The binder covers a surface of a hxlR-type helix-turn-helix protein from Pseudomonadota that runs across helices, short strands and a loop rich in glycine and serine. Aromatic and aliphatic side chains lie there among many charged ones, mostly basic. All structures here are modeled, so every effect on binding is a prediction rather than a measurement.

Target: MKRKSLEHFNCSWAQAAEAVGDKWSIMIIRDAFYGVKTFSAFVKSIGIAKNILTQRLEHLQKHEIIEKRPVGLGSSRFEYCLTEKGFALFPAIIALGQWGDKWIFGEGKEPLIVVDMESKQPLEQVSVKASDGRKLSLRDITFVAGEGASENTQKTADEISKFW

Starting binder: DDEEDDELLREIQEELLEAFRSGEYPPSPAEFKEYLIETGLYEELSDFAREYGEDPEDLFDDLYYDAKIDYDSDDDDDDDD

The two are predicted to dock like this:
């Protein structure tokens, strides 16, 4: 039985969801930010079954989110490290955790608080900003077709811009 | 010494990759561990792990599953049945 794939979608969200949108991928990426790097360490930190971890690490490597690197020059020991592409997910992972803190656990009941290392204060909420620094809400944005738009994407963008 | 330690781990990795490449019946983790026990390599691996403050089972898992991930990637393995 084939799993449905989003790889054919002309859509950045579909492509991102295909690459990293499952619960295990999100947890692996988060723990990689914390410095978890070996297969056995991921098993312990996440509590993930070994066969699932195998599939997810293969998947994340295929999408260039992580890569295997030797511990040192010439070493036969390897670690799974975030790539530049993988590190670029940091704001999204933080925002997702902040959402979970607020809406799933509630203020004052957070299981783990991410803080600024220097000040020891909780992070400011991740926000959407205009190029001039104004904080934007959903009512302040719209969509336009980009250079990579297929014909269907162009039609969708045209319809959305009429409504907003 | 990292070079001598690398030779043991490299030997085990090469044995594992050969086992996967032989193709017809790649070993499970338990089968490969048993092979390492019978050949004395598991005891050497265990001594190595303890000398460096590592759990032997963790080190075995790291070696085995690193190889399995590489093998599955080369084989374009599909988890759909």
């Amino acid at each position: 039985m084939k799993r449905k794939s989003l790889e054919h979608f002309n859509c950045s969200w579909a492509q991102a969801a295909e690459a990293v949108g499952d619960k295990w991928s999100i947890m692996i990426i988060r723990d990689a930010f914390y410095g978890v790097k070996t297969f056995s360490a991921f098993v312990k930190s996440i509590g993930i079954a070994k066969n699932i971890l195998t599939q997810r690490l293969e998947h994340l490597q295929k999408h260039e989110i992580i890569e295997k690197r030797p511990v040192g020059l010439g070493s036969s020991r390897f670690e799974y490290c975030l790539t530049e592409k993988g590190f670029a997910l940091f704001p999204a992972i933080i925002a997702l955790g902040q959402w979970g803190d607020k809406w799933i656990f509630g203020e004052g009941k957070e299981p783990l608080i991410v803080v600024d290392m220097e000040s020891k204060q909780p992070l400011e909420q991740v926000s959407v900003k205009a190029s001039d620094g104004r904080k934007l809400s959903l009512r302040d944005i719209t969509f336009v077709a980009g250079e990579g738009a297929s014909e269907n994407t162009q039609k969708t963008a045209d319809e959305i811009s009429k409504f907003w | 010494d990292d070079e001598e330690d690398d030779e043991l781990l490299r030997e085990i990795q090469e044995e594992l990759l050969e086992a996967f490449r032989s193709g017809e019946y790649p070993p499970s983790p338990a089968e490969f561990k048993e092979y390492l026990i019978e050949t004395g390599l598991y005891e050497e691996l265990s001594d190595f792990a303890r000398e460096y403050g590592e759990d032997p089972e963790d080190l075995f898992d790291d070696l085995y599953y690193d190889a399995k991930i590489d093998y599955d990637s080369d084989d374009d393995d599909d988890d759909d049945d």

The binder's fourth helix makes most of the contacts. Its Tyr65 and Ile69 meet target Phe39, while its Asp58, Asp61 and Asp70 pair with target Lys44, Lys50 and Lys68, respectively. Each round makes replacements in the parent, the best design so far.

Round 1, Q13D+D62R+Y65F+D79E, ranks far lower than the parent. No reliable pose emerges, so only the old contacts offer clues. Binder Asp62 hydrogen-bonds to the backbone and side chain of target Ser40, a role that a long, positive arginine probably fills poorly. Y65F also removes the hydroxyl from the ring lying against target Phe39 and Lys50.

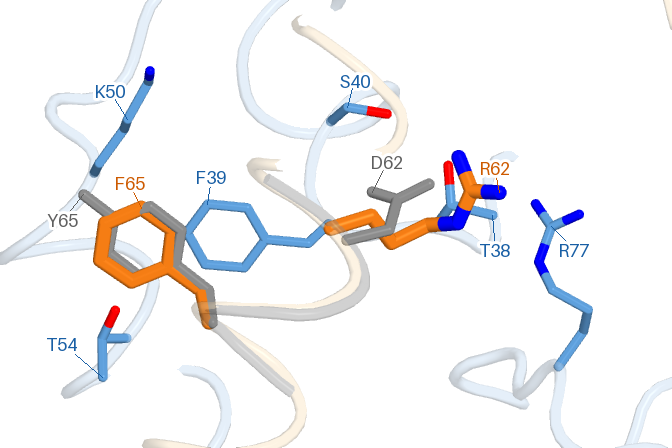
D62R and Y65F are laid onto the parent's pose near target Phe39, Ser40 and Lys50, with old side chains gray, new ones orange and target residues blue. Throughout, dashed lines are the polar contacts of just the one model drawn; only those that persist from model to model count as bonds in the text.

In round 2, E54R+D61E+Y65Q sends computed binding sharply down, and the binder cannot be placed with confidence. E54R puts a positive charge where a glutamate paired with target Arg77, and Y65Q gives up the aromatic ring. D61E keeps its charge but lengthens the partner of target Lys50.

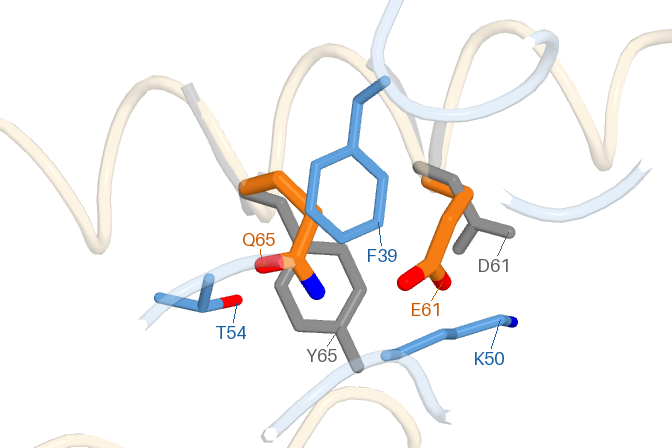
Y65Q and D61E are overlaid on the parent's pose beside target Phe39, Lys50 and Thr54.

Round 3, F48M+L59N+Y65I+K68D, is predicted to be strongly deleterious, with no dependable pose. In the parent, binder Leu59 rests against target Arg77 and binder Lys68 against target Thr54. Shorter polar residues could weaken both contacts, and isoleucine may not replace the flat face of Tyr65.

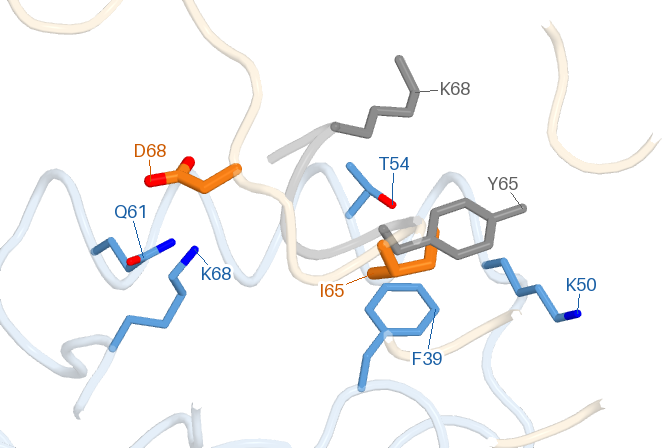
Y65I and K68D are overlaid on the parent's pose near target Phe39, Lys50 and Thr54.

With Q13G+D66N+D72G+S73D in round 4, the ranking is essentially unchanged and the parent stays. Binder Asn66 preserves the aspartate's hydrogen bond and packing with target Tyr80, while Gly13 loses a hydrogen bond to the backbone of target Ser76. Removing Asp72 takes one negative charge away from target Glu58, but binder Asp74 now approaches it, perhaps cancelling any relief.

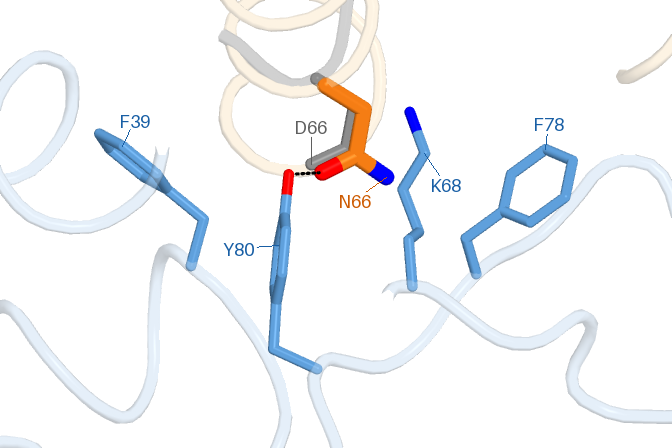
D66N is shown with target Phe39, Lys68 and Tyr80.

Computed binding goes up in round 5 with Q13A+D72L+S73L, which becomes the parent. Binder Leu72 rests against target Glu58, where aspartate brought a like charge. Leu73 covers target Glu58, Gln61 and Lys62, whereas serine only grazed Glu58. Long polar side chains have nonpolar stems, and covering these plausibly explains the gain. Binder Asp76 also gains a salt bridge to target Lys62, while Ala13 makes no lasting contact.

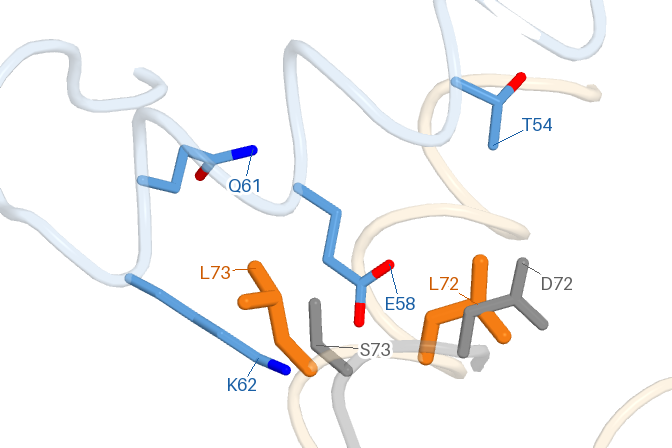
D72L and S73L appear beside target Glu58, Gln61 and Lys62.

Round 6, D62Q+L63Y+I69E+D70E, ranks much lower and yields no trustworthy pose. Binder Ile69 normally sits among target Phe39, Thr54, Leu57 and Glu58. A glutamate there would bring charge into a largely nonpolar site with an acidic neighbor. That is a likely cause, although the partners of target Ser40 and Lys68 change too.

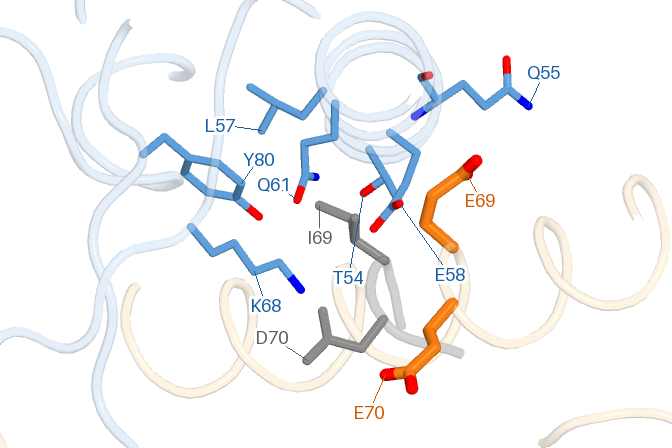
I69E and D70E are shown with target Thr54, Leu57, Glu58 and Lys68.

In round 7, A13G+P26G+D66N+L73D is predicted to be deleterious. Binder Asp73 hydrogen-bonds to target Gln61, but it gives up the leucine's packing and sets a negative charge beside target Glu58. Leu72 loses its contact as well. Gly13 and Asn66 both appeared in neutral round 4, so suspicion falls on L73D, though P26G could matter from outside the interface.

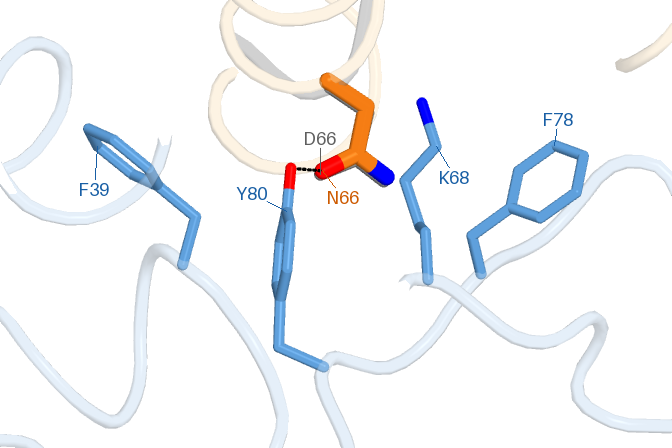
D66N is drawn among target Phe39, Lys68 and Tyr80.

Computed binding drops steeply in round 8 with D6N+D62E+I69M. Binder Glu62 keeps a hydrogen bond to target Ser40 and forms a salt bridge with Arg77, but loses the bond to the Ser40 backbone. Met69 reaches target Tyr80 while leaving Phe39, and Leu72 comes off target Glu58. Asn6 has no lasting contact. Keeping charge or hydrophobicity seems insufficient here when the side chain's shape changes.

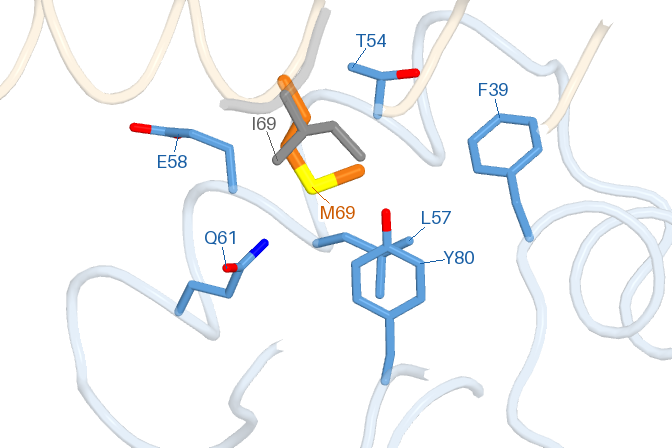
I69M is shown with target Phe39, Thr54, Leu57 and Tyr80.

Round 9, D6N+E7A+D74E, is predicted to be neutral, and the parent is retained. Binder Asn6 only brushes the target loop at Gly74 and Ser75, much as aspartate did, and positions 7 and 74 make no persistent contact before or after. This suggests that D6N was not the main problem in round 8.

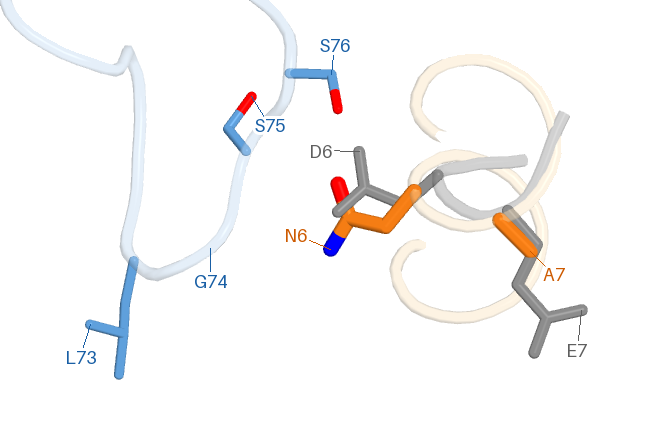
D6N and E7A appear near target Gly74, Ser75 and Ser76.

R10A+Y65F+D66I ranks far lower in round 10, leaving the pose uncertain. Isoleucine cannot reproduce the side-chain hydrogen bond from binder Asp66 to target Tyr80, which asparagine preserved. Binder Arg10 bonded to target Ser76 through its backbone, something alanine could in principle still do. Y65F recurs in a large decline, but again with other replacements.

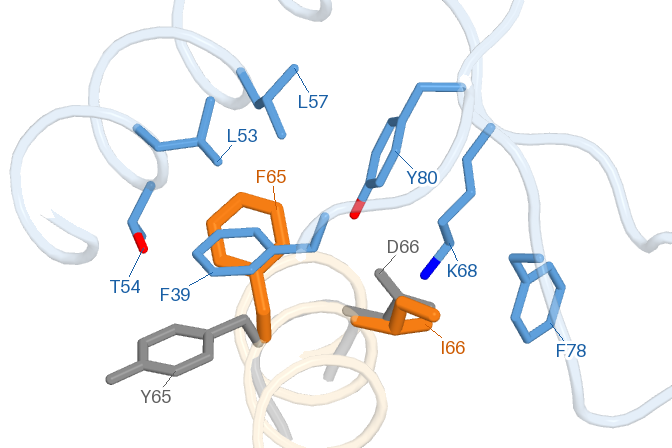
D66I and Y65F are laid onto the parent's pose near target Phe39, Lys68 and Tyr80.

In round 11, D6E+D58N+I69V+L73V is predicted to be highly deleterious, and no convincing complex forms. D58N removes the charge that pairs with target Lys44. The smaller valines may leave gaps against target Phe39 and Leu57 at binder position 69, and against target Gln61 and Lys62 at position 73.

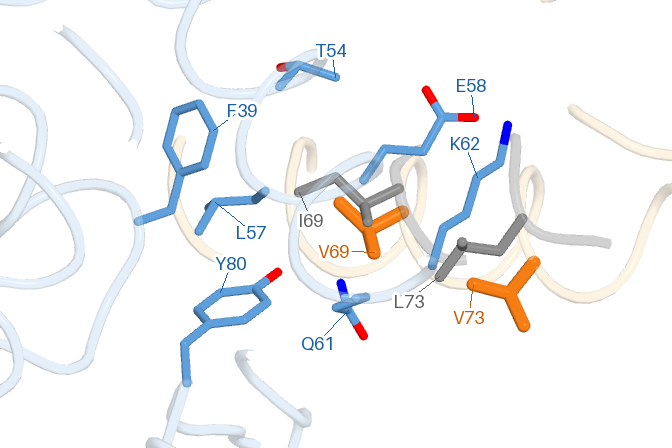
I69V and L73V are overlaid on the parent's pose with target Phe39, Leu57, Glu58 and Gln61.

Round 12, Y65R+D70T+L73F, takes computed binding far down, with the binder's placement unresolved. Arg65 would bring a positive charge next to target Lys50, and Thr70 cannot keep the salt bridge to target Lys68. These losses could mask whatever the larger Phe73 does.

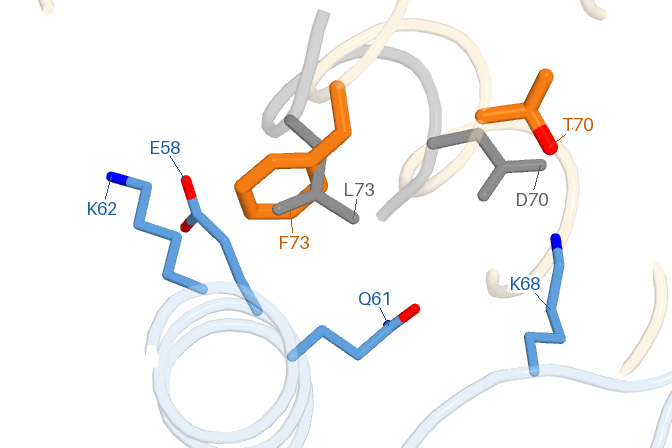
L73F and D70T are laid onto the parent's pose beside target Glu58, Gln61, Lys62 and Lys68.

The variant in round 13, D58E+D62Q+D66M+K68S, ranks much lower and has no reliable pose. Three aspartates on one helix face, serving target Lys44, Ser40 and Tyr80, all become longer, and two lose their charge. Their polar contacts probably depend on reach. Serine may also be too short to touch target Thr54 as binder Lys68 did.

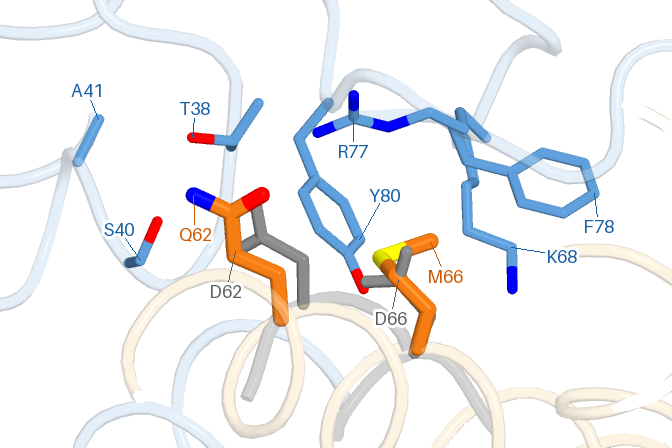
D66M and D62Q are overlaid on the parent's pose near target Ser40, Arg77 and Tyr80.

Round 14, D6N+L9I+E51S+Y52D, is predicted to be beneficial and becomes the parent. Binder Ile9 lies against target Ser76 and Arg77, where leucine met only Arg77. Asn6, Ser51 and Asp52 have no sustained contact. The broader packing may help, but indirect effects of the other replacements cannot be excluded.

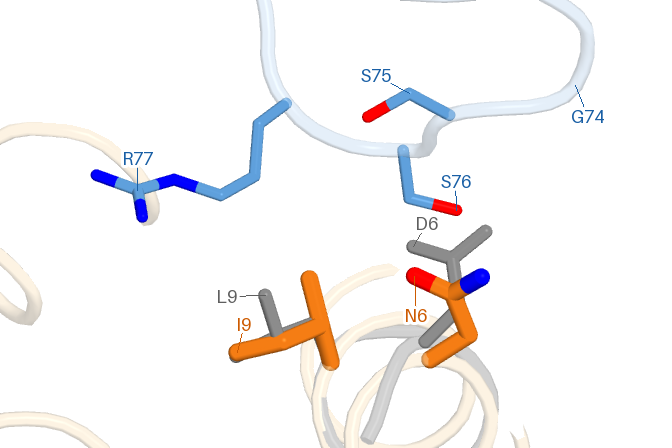
L9I and D6N are shown along the target loop from Gly74 to Arg77.

In round 15, Y25E+F48I+D77A ranks higher and is carried forward. None of these positions holds a steady target contact before or after, so direct contacts do not explain the gain. Elsewhere, binder Asn6 now hydrogen-bonds to the backbone of target Gly74 and Ser76 and rests on Ser75, while binder Asp66 loses a backbone hydrogen bond to target Lys68. The first helix may have settled differently against the loop.

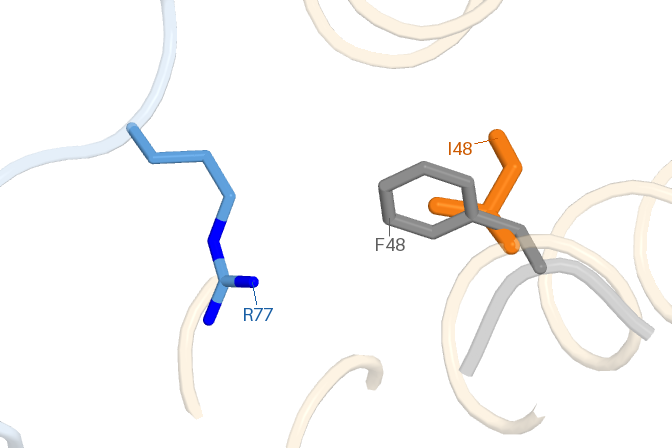
F48I is shown with target Arg77.

This design is the best overall. It combines the replacements from rounds 5, 14 and 15, ranks far higher than the start and has a confidently predicted interface.

Final binder: DDEEDNELIREIAEELLEAFRSGEEPPSPAEFKEYLIETGLYEELSDIARSDGEDPEDLFDDLYYDAKIDYLLDDDADDDD

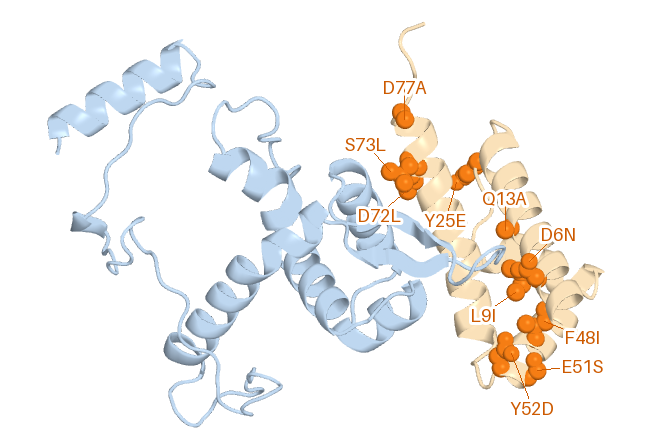
The final complex shows the target in pale blue and the binder in pale orange, with side chains that differ from the start as orange spheres.

The predictions favor a binder helix with Tyr65 against target Phe39 and Lys50, and Ile69 among target Phe39, Thr54, Leu57 and Glu58. Around them, they favor aspartates at binder positions 58, 61, 62 and 70, facing target Lys44, Lys50, Ser40 and Lys68, respectively. Binder position 66 suits a short hydrogen-bonding partner for target Tyr80, either aspartate or apparently asparagine. Leucines at 72 and 73 suit the stems of target Glu58 and Gln61. The target loop is served by binder Asn6 and Ile9, with Glu54, Leu59 and Asp62 also meeting its Arg77.

The models argue against trading packing near target Glu58 for negative charge, placing positive residues beside the target's basic ones, or resizing the central side chains. Every variant altering binder position 62, 65 or 69 ranks far lower. Because replacements always come in groups, these preferences remain inferences about each position.